Engineer: The site on this HNH nuclease domain-containing protein from bacteria mixes hydrophobic side chains and glycine-rich loops with charges of both signs. How does a nanobody cover such a surface without stranding polar groups?

The target sequence: MAVSTETRAIVRVAFGGRCGYCGVSETSVGGELEVDHFHPLAAGGSDDIENLVYACTACNRFKGDYAPAHDAPESLRLLRPQRDDFGAHVEETVHGRLIGLTPRGWFHIQRLHLNRP

The starting nanobody: QVQLQQSGGGLVQAGGSLRLSCAASGRTFSRRAMGWFRQAPGKEREFVGGIAPDADFITYADSVRGRFTISRDDAKATVYLQMNSLKPEDTAVYYCATASYLILLLSGEGASIWGQGTQVTVSS

Predicted structure:
């Protein structure tokens, strides 16, 4: 059990019941989502709330243990929900597909396969 | 681009009520969290409360819980702060802010879009 029930509840409220990576609502998927470590435990990440993301199963699966090299360019870094305003990097079209407004936004969409069928 | 226009505020006697409004204009992002902050003279800005998009996830600072209520009207792209049982300690400039997620507002570092501020003065 990675995080306490209390910590999970705090994270769920902080993300408004939505996936921090793709925005899908827990209502749409029919149940509570998962708690993901933005900086993976395998790469030295912590259990601090600032490193925890409410995430749907698909985003969690595609992200896996991804951790860019320390000197990787910004264009190869996933958006961090605790520090990056998602709307500055990503926009949803009228047909429900996502487009990148910045190179990081596109990387985020592509790396996590956010436009999956 | 989202821009926030605040309204409401003013002078009120202790024990009274006020309602503040914060309307978003420009491009509308229905998935945005909205929050209220306040800053009294000589004090640091403090979080008052926030509301997540299209869900009933709402959180309040302990100092206002039970007295203040946040609501939103997504059709009008407007968030409200209903302030009841006002105390002189509630005197401050109130700001609304928006971010993709409520966590960004709670962190204190994440909001990049702010309203212009509205003065609330509570006299004893």
């Amino acid at each position: 059990m990675a995080v306490s029930t209390e910590t999970r509840a705090i994270v769920r409220v902080a993300f408004g019941g939505r996936c921090g990576y793709c925005g899908v609502s827990e209502t749409s998927v029919g149940g509570e989502l998962e708690v993901d470590h933005f900086h993976p435990l395998a790469a030295g990440g912590s259990d601090d709330i600032e490193n925890l993301v409410y995430a749907c199963t698909a985003c969690n699966r595609f992200k896996g243990d991804y951790a860019p090299a320390h000197d990787a360019p910004e264009s190869l870094r996933l958006l961090r929900p605790q520090r990056d305003d998602f709307g500055a990097h990503v926009e949803e079209t009228v047909h429900g597909r996502l487009i990148g407004l910045t190179p990081r936004g596109w990387f985020h969409i592509q790396r996590l396969h956010l436009n999956r069928p | 681009q989202v821009q926030l226009q605040q309204s409401g505020g003013g002078l009120v006697q202790a024990g009274g009520s006020l309602r503040l409004s914060c309307a978003a204009s420009g491009r509308t992002f229905s998935r945005r969290a909205m929050g209220w902050f306040r800053q009294a003279p000589g004090k640091e800005r403090e979080f008052v409360g926030g509301i997540a998009p299209d869900a009933d996830f709402i959180t309040y600072a302990d100092s206002v819980r039970g007295r203040f209520t946040i609501s939103r009207d997504d059709a009008k792209a407007t968030v409200y702060l209903q302030m009841n049982s006002l105390k002189p300690e509630d005197t401050a400039v109130y700001y609304c802010a928006t971010a993709s997620y409520l966590i960004l507002l709670l962190s204190g570092e994440g909001a990049s879009i702010w309203g212009q501020g509205t003065q609330v003065t509570v006299s004893s």

Analyst: We can compare mutations, each against the working design, the best so far. All structures and all gains, losses and ties here are computed, not measured. Numbering is sequential along each chain, with no antibody scheme.

Engineer: The first trial pairs D54L in the nanobody's CDR2 with A99L in CDR3. D54 has no steady contact, and A99 grazes the target's D85.

Analyst: The pair ranks far worse, with no reliable binding pose. A leucine might crowd D85, but the sparse contacts don't single out either mutation.

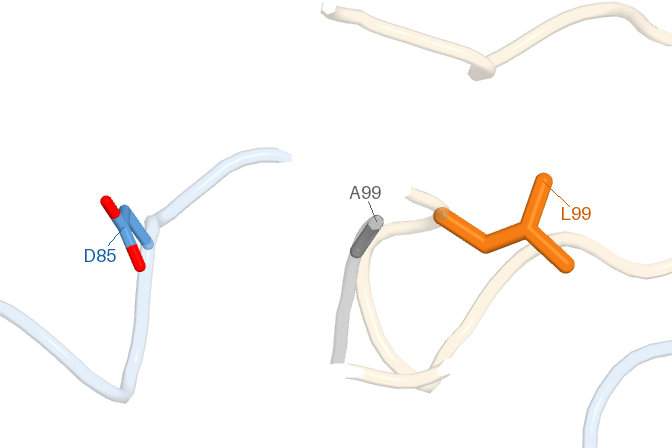
A99L beside target D85, with the old side chain gray, the new one orange and target residues blue. Only one of the repeated predictions is pictured each time, with dashes for its possible hydrogen bonds; some don't hold up in repeat predictions, and the text doesn't count them.

Engineer: What about L104G? This CDR3 leucine lies along the target's loop from P81 to D85.

Analyst: It ranks far better and becomes the working design. Glycine only brushes P81 and Q82, and the binder's S100 loses hydrogen bonds to D85 and G87. But the binder's Y101 reaches P81, I103 reaches I49, and G110 pairs its backbone with Q82. Removing a greasy side chain from a largely polar stretch probably lets CDR3 settle differently.

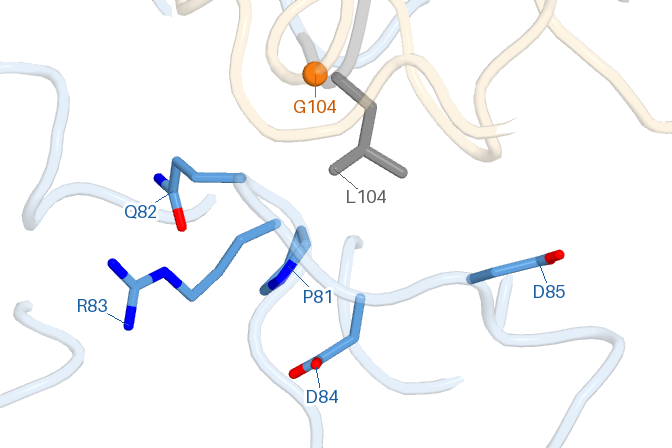
L104G with target residues P81 through D85.

Engineer: And L106Q, where the CDR3 leucine now just skims the target's A14?

Analyst: The ranking is about level, so leucine stays. Glutamine skims A14 too, though the binder's I103 loses I49. So light a contact apparently tolerates a polar group.

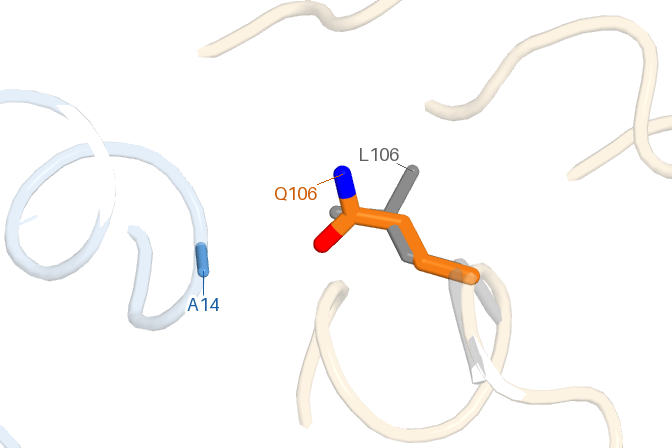
L106Q near target A14.

Engineer: Take Y101N. The CDR3 tyrosine sits against the target's F15, C19, G20, P81 and F86, and hydrogen-bonds to the C19 backbone.

Analyst: That ranks far worse, and no dependable pose emerges. Asparagine is likely too short and polar to replace the ring.

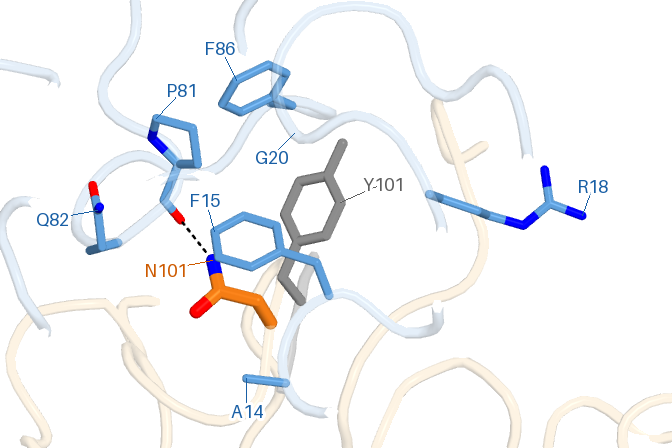
Y101N among target F15, G20, P81 and F86.

Engineer: S107I and E109K come together in CDR3. S107 hydrogen-bonds to the target's Q82 backbone, and E109 forms a salt bridge with R83.

Analyst: This combination ranks better, and both mutations carry forward. I107 rests against E50 and Q82, and the binder's L106 closes on A14. K109 puts a positive charge near R83, so the added packing may outweigh the lost bonds, though neither mutation is isolated.

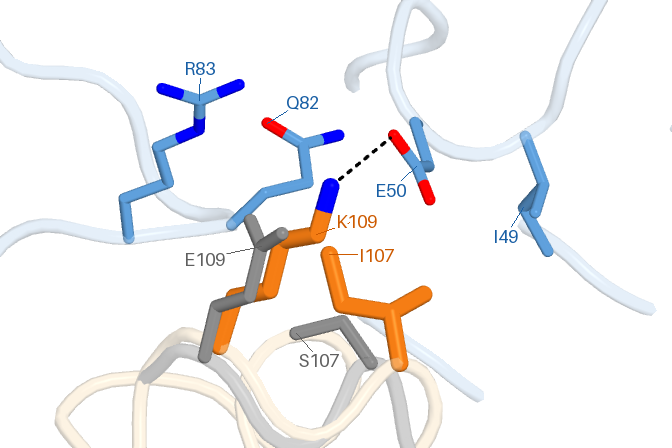
S107I and E109K with target I49, E50, Q82 and R83.

Engineer: How about I103T with K109W? In CDR3, I103 pairs its backbone with the target's A14 and nestles among F15, I49, P81 and Q82. K109 is near R83.

Analyst: The result ranks far worse and lacks a credible pose. Threonine could underfill the hydrophobic patch, or tryptophan could be too bulky.

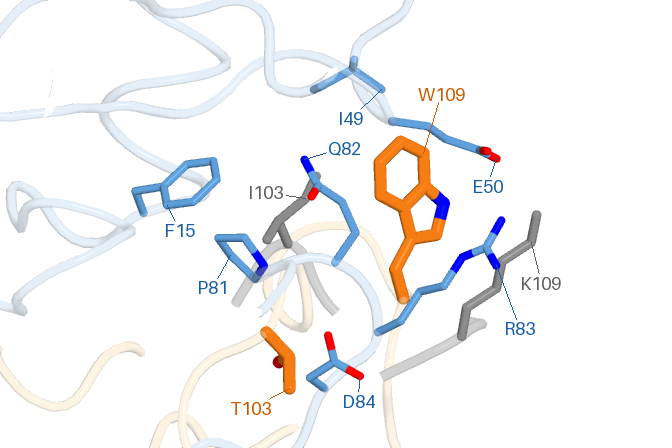
I103T and K109W laid onto the earlier design's pose, near target F15, I49, Q82 and R83.

Engineer: In CDR2, F57 covers the target's R12, V13, G16 and G17. What does F57Q do?

Analyst: It ranks far worse. Glutamine keeps only G16, and the binder's I103 loses I49 and P81, while its R27 gains a salt bridge to E91. Glycines leave backbone exposed, which probably suits a flat ring better than a flexible amide.

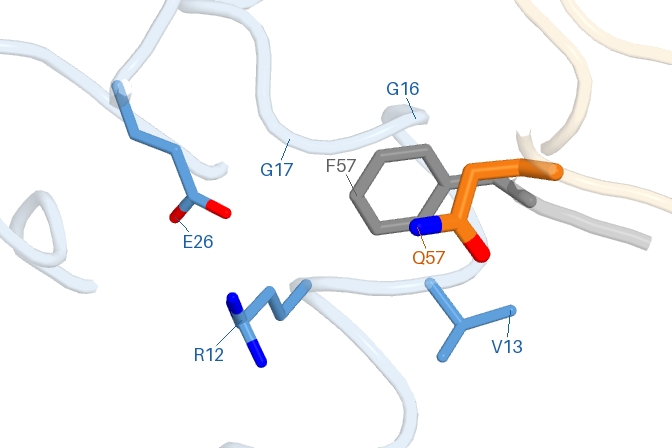
F57Q with target R12, V13, G16 and G17.

Engineer: Consider S100R plus G110A, both in CDR3. S100 touches the target's F86 and hydrogen-bonds to its backbone, while G110 has that backbone bond to Q82.

Analyst: Together they rank worse. R100 still touches F86 and A110 meets R83, but both hydrogen bonds go. The binder's R32 also loses its D85 salt bridge, and Y101 leaves F86. Larger side chains may prevent a close approach here.

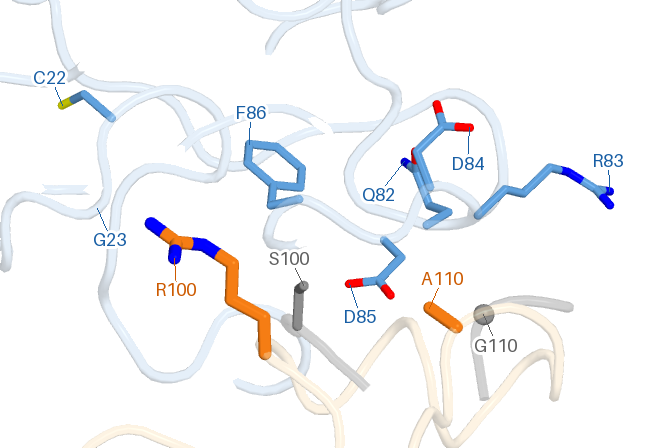
S100R and G110A with target Q82, R83, D85 and F86.

Engineer: And D54H with G110Y? The binder's D54 now brushes the target's G16, and G110 bonds to Q82.

Analyst: That design ranks far worse. H54 finds no lasting partner, and Y110 leans on R83 without the Q82 bond. The binder's I103 loses P81, and S112 loses D85. As with alanine, a side chain at 110 seems to displace the backbone, though histidine may contribute.

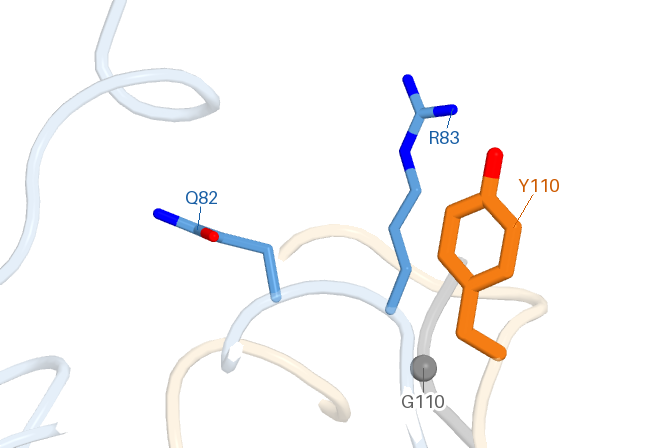
G110Y beside target Q82 and R83.

Engineer: Suppose G110Y comes with Y101I, changing the glycine at the target's Q82 and the ring against F15 and F86.

Analyst: It ranks far worse, with no trustworthy placement. Isoleucine is hydrophobic but lacks tyrosine's reach and hydroxyl. Still, G110Y appears in another losing design, so the cause is uncertain.

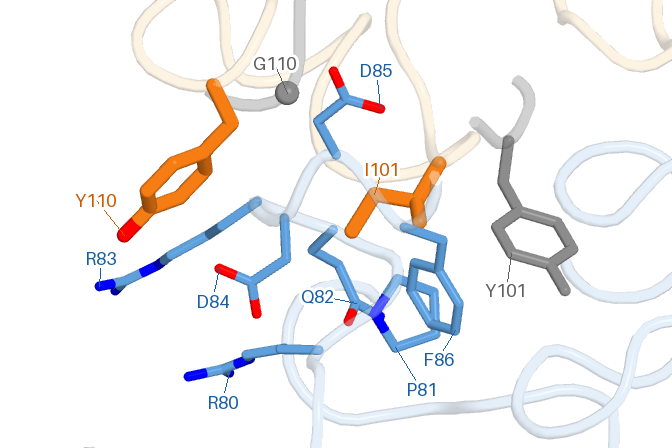
Y101I and G110Y laid onto the earlier design's pose, near target P81, Q82, R83 and F86.

Engineer: What about Y101N alone, now that I107 and K109 are present? The tyrosine has the same contacts, including its bond to the target's C19.

Analyst: Again it ranks far worse, without a convincing pose. Those additions apparently cannot compensate for the tyrosine.

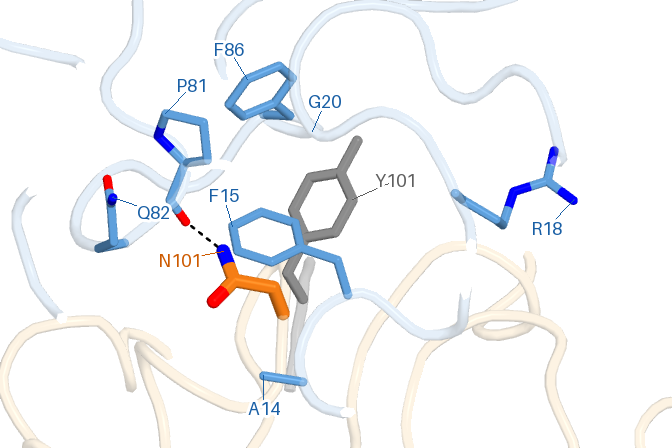
Y101N with target A14, F15, G20, P81 and F86.

Engineer: Then there is F57N with L102Y. The binder's F57 covers the target's R12, V13, G16 and G17, while L102 in CDR3 touches A14 and pairs backbones with it.

Analyst: This ranks far worse, and its placement is unresolved. Losing the ring could suffice, given F57Q, so we learn little about L102Y.

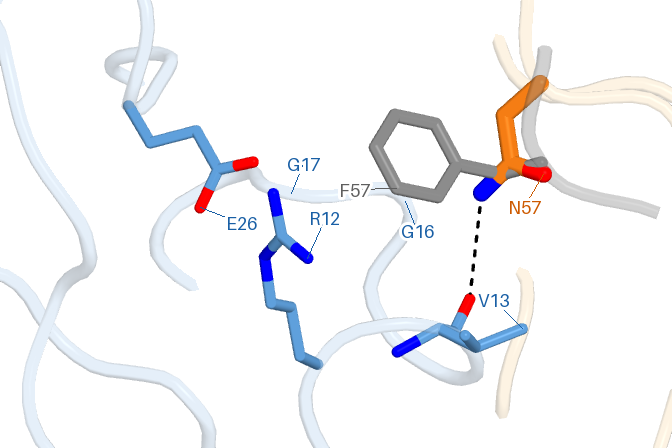
F57N near target R12, V13, G16 and G17.

Engineer: How do A55P and L106I fare? A55 in CDR2 has no stable contact, and L106 rests on the target's A14.

Analyst: They rank better and both join the working design. P55 still has no steady partner, and I106 still meets A14, so contacts don't explain the gain. Proline or the branched isoleucine might stiffen a loop.

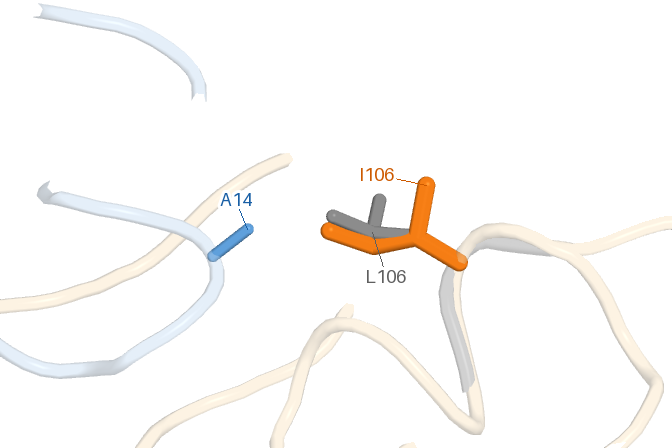
L106I beside target A14.

Engineer: Now R31K in CDR1, with D54N. R31 lightly touches the target's E92, and D54 does the same at G16.

Analyst: The ranking is essentially unchanged, and neither is kept. K31 grazes R18 instead, and N54 stays by G16. The binder's S100 gains a bond to D85 and Y101 reaches R18, without evident benefit. These peripheral positions seem to accept conservative swaps.

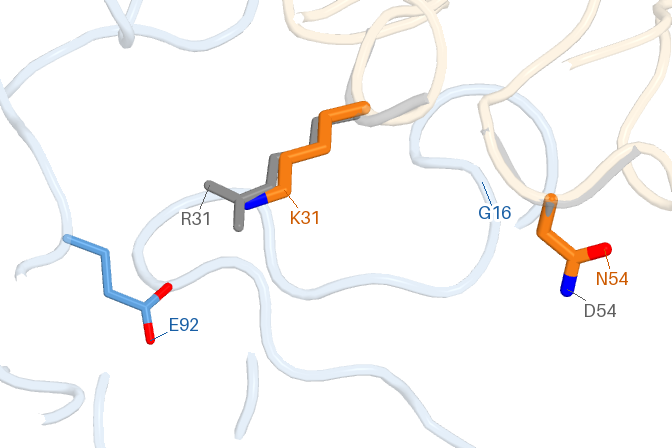
R31K and D54N with target G16 and E92.

Engineer: What if Y101N comes with K109S? The binder's Y101 still spans the target's F15 and F86. K109, though near R83, now forms a salt bridge with E50.

Analyst: That ranks far worse. N101 hydrogen-bonds to the P81 backbone and S109 to the Q82 backbone, and the binder's S100 bonds to D85. But the ring's packing and the E50 bridge are gone, and the new bonds apparently cannot replace them.

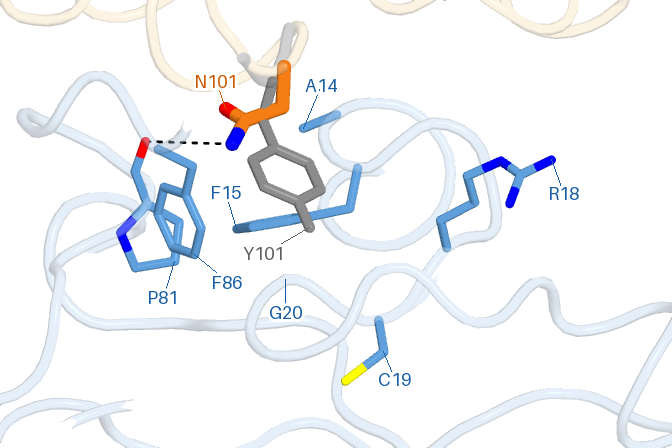
Y101N with target F15, C19, G20, P81 and F86.

Engineer: And I103W? The binder's isoleucine bonds to the target's A14 backbone and fits among F15, I49, P81 and Q82.

Analyst: Tryptophan ranks far worse. It keeps the A14 bond and most neighbors, trading P81 for E50. However, the binder's Y101 loses F86 and G110 loses its Q82 bond, suggesting that the bulk pushes CDR3 out of place.

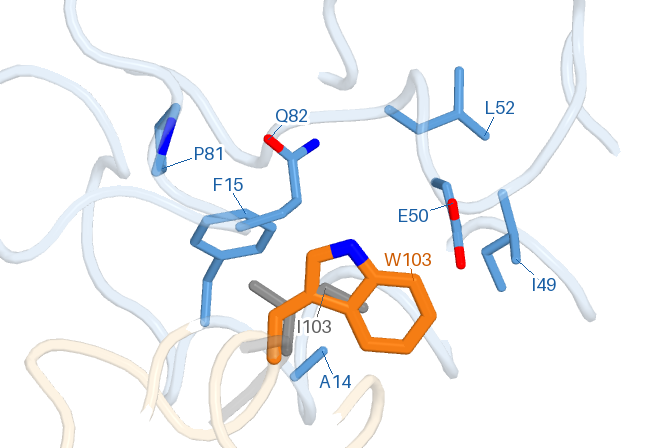
I103W among target A14, F15, I49, E50, P81 and Q82.

Engineer: Y101P puts a different ring where the binder's tyrosine meets the target's F15, C19, G20, P81 and F86.

Analyst: It ranks far worse. Proline retains F15, P81 and F86 but misses C19 and G20. The binder's L102 loses its A14 backbone bond, and S100 rearranges at F86. Despite new bonds elsewhere, proline probably reaches too little and distorts the loop.

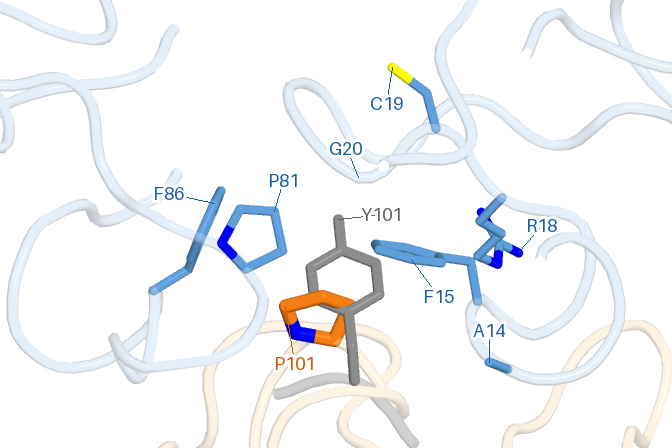
Y101P with target F15, C19, G20, P81 and F86.

Engineer: What about R32L with Y101R? R32 in CDR1 forms a salt bridge with the target's D85, and Y101 has its usual packing and C19 bond.

Analyst: The pair ranks worse. L32 has no steady contact. R101 lies against F15 and G20 and bonds to the G20 and P81 backbones, while the binder's S100 loses F86 and L102 loses its A14 bond. Arginine's length may partly mimic tyrosine, but the lost salt bridge clouds the comparison.

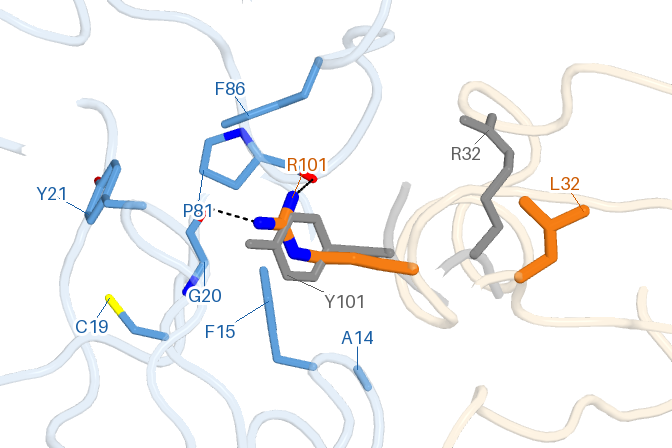
Y101R and R32L with target F15, C19, G20, P81 and F86.

Engineer: Which design comes out best overall?

Analyst: The one carrying A55P, L104G, L106I, S107I and E109K. It ranks far better than the start, with a confidently predicted interface.

Its sequence: QVQLQQSGGGLVQAGGSLRLSCAASGRTFSRRAMGWFRQAPGKEREFVGGIAPDPDFITYADSVRGRFTISRDDAKATVYLQMNSLKPEDTAVYYCATASYLIGLIIGKGASIWGQGTQVTVSS

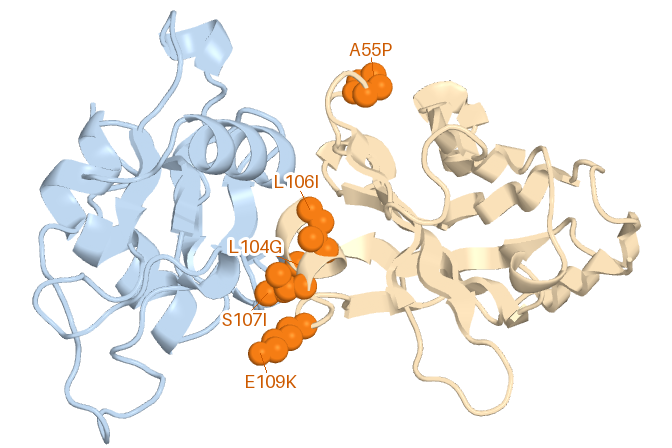
The whole final complex, with the target pale blue, the binder pale orange and side chains that differ from the start as orange spheres.

Engineer: So what does this target want from a binder?

Analyst: The predictions favor tyrosine at binder position 101, spanning the target's F15 and F86 and bonding to C19, and phenylalanine at 57 over the glycine-rich loop. They favor a medium hydrophobic residue at 103, with the 102 and 103 backbones bonded to A14, and glycine at 104.

With support only from paired mutations, they also favor S100 and G110 bonding to the target's backbone, R32 opposite D85, I107 and K109 near E50, and P55 with I106. They argue against amides at 57 or 101, tryptophan at 103, and extra bulk that disturbs the backbone bonds, even when it adds contacts.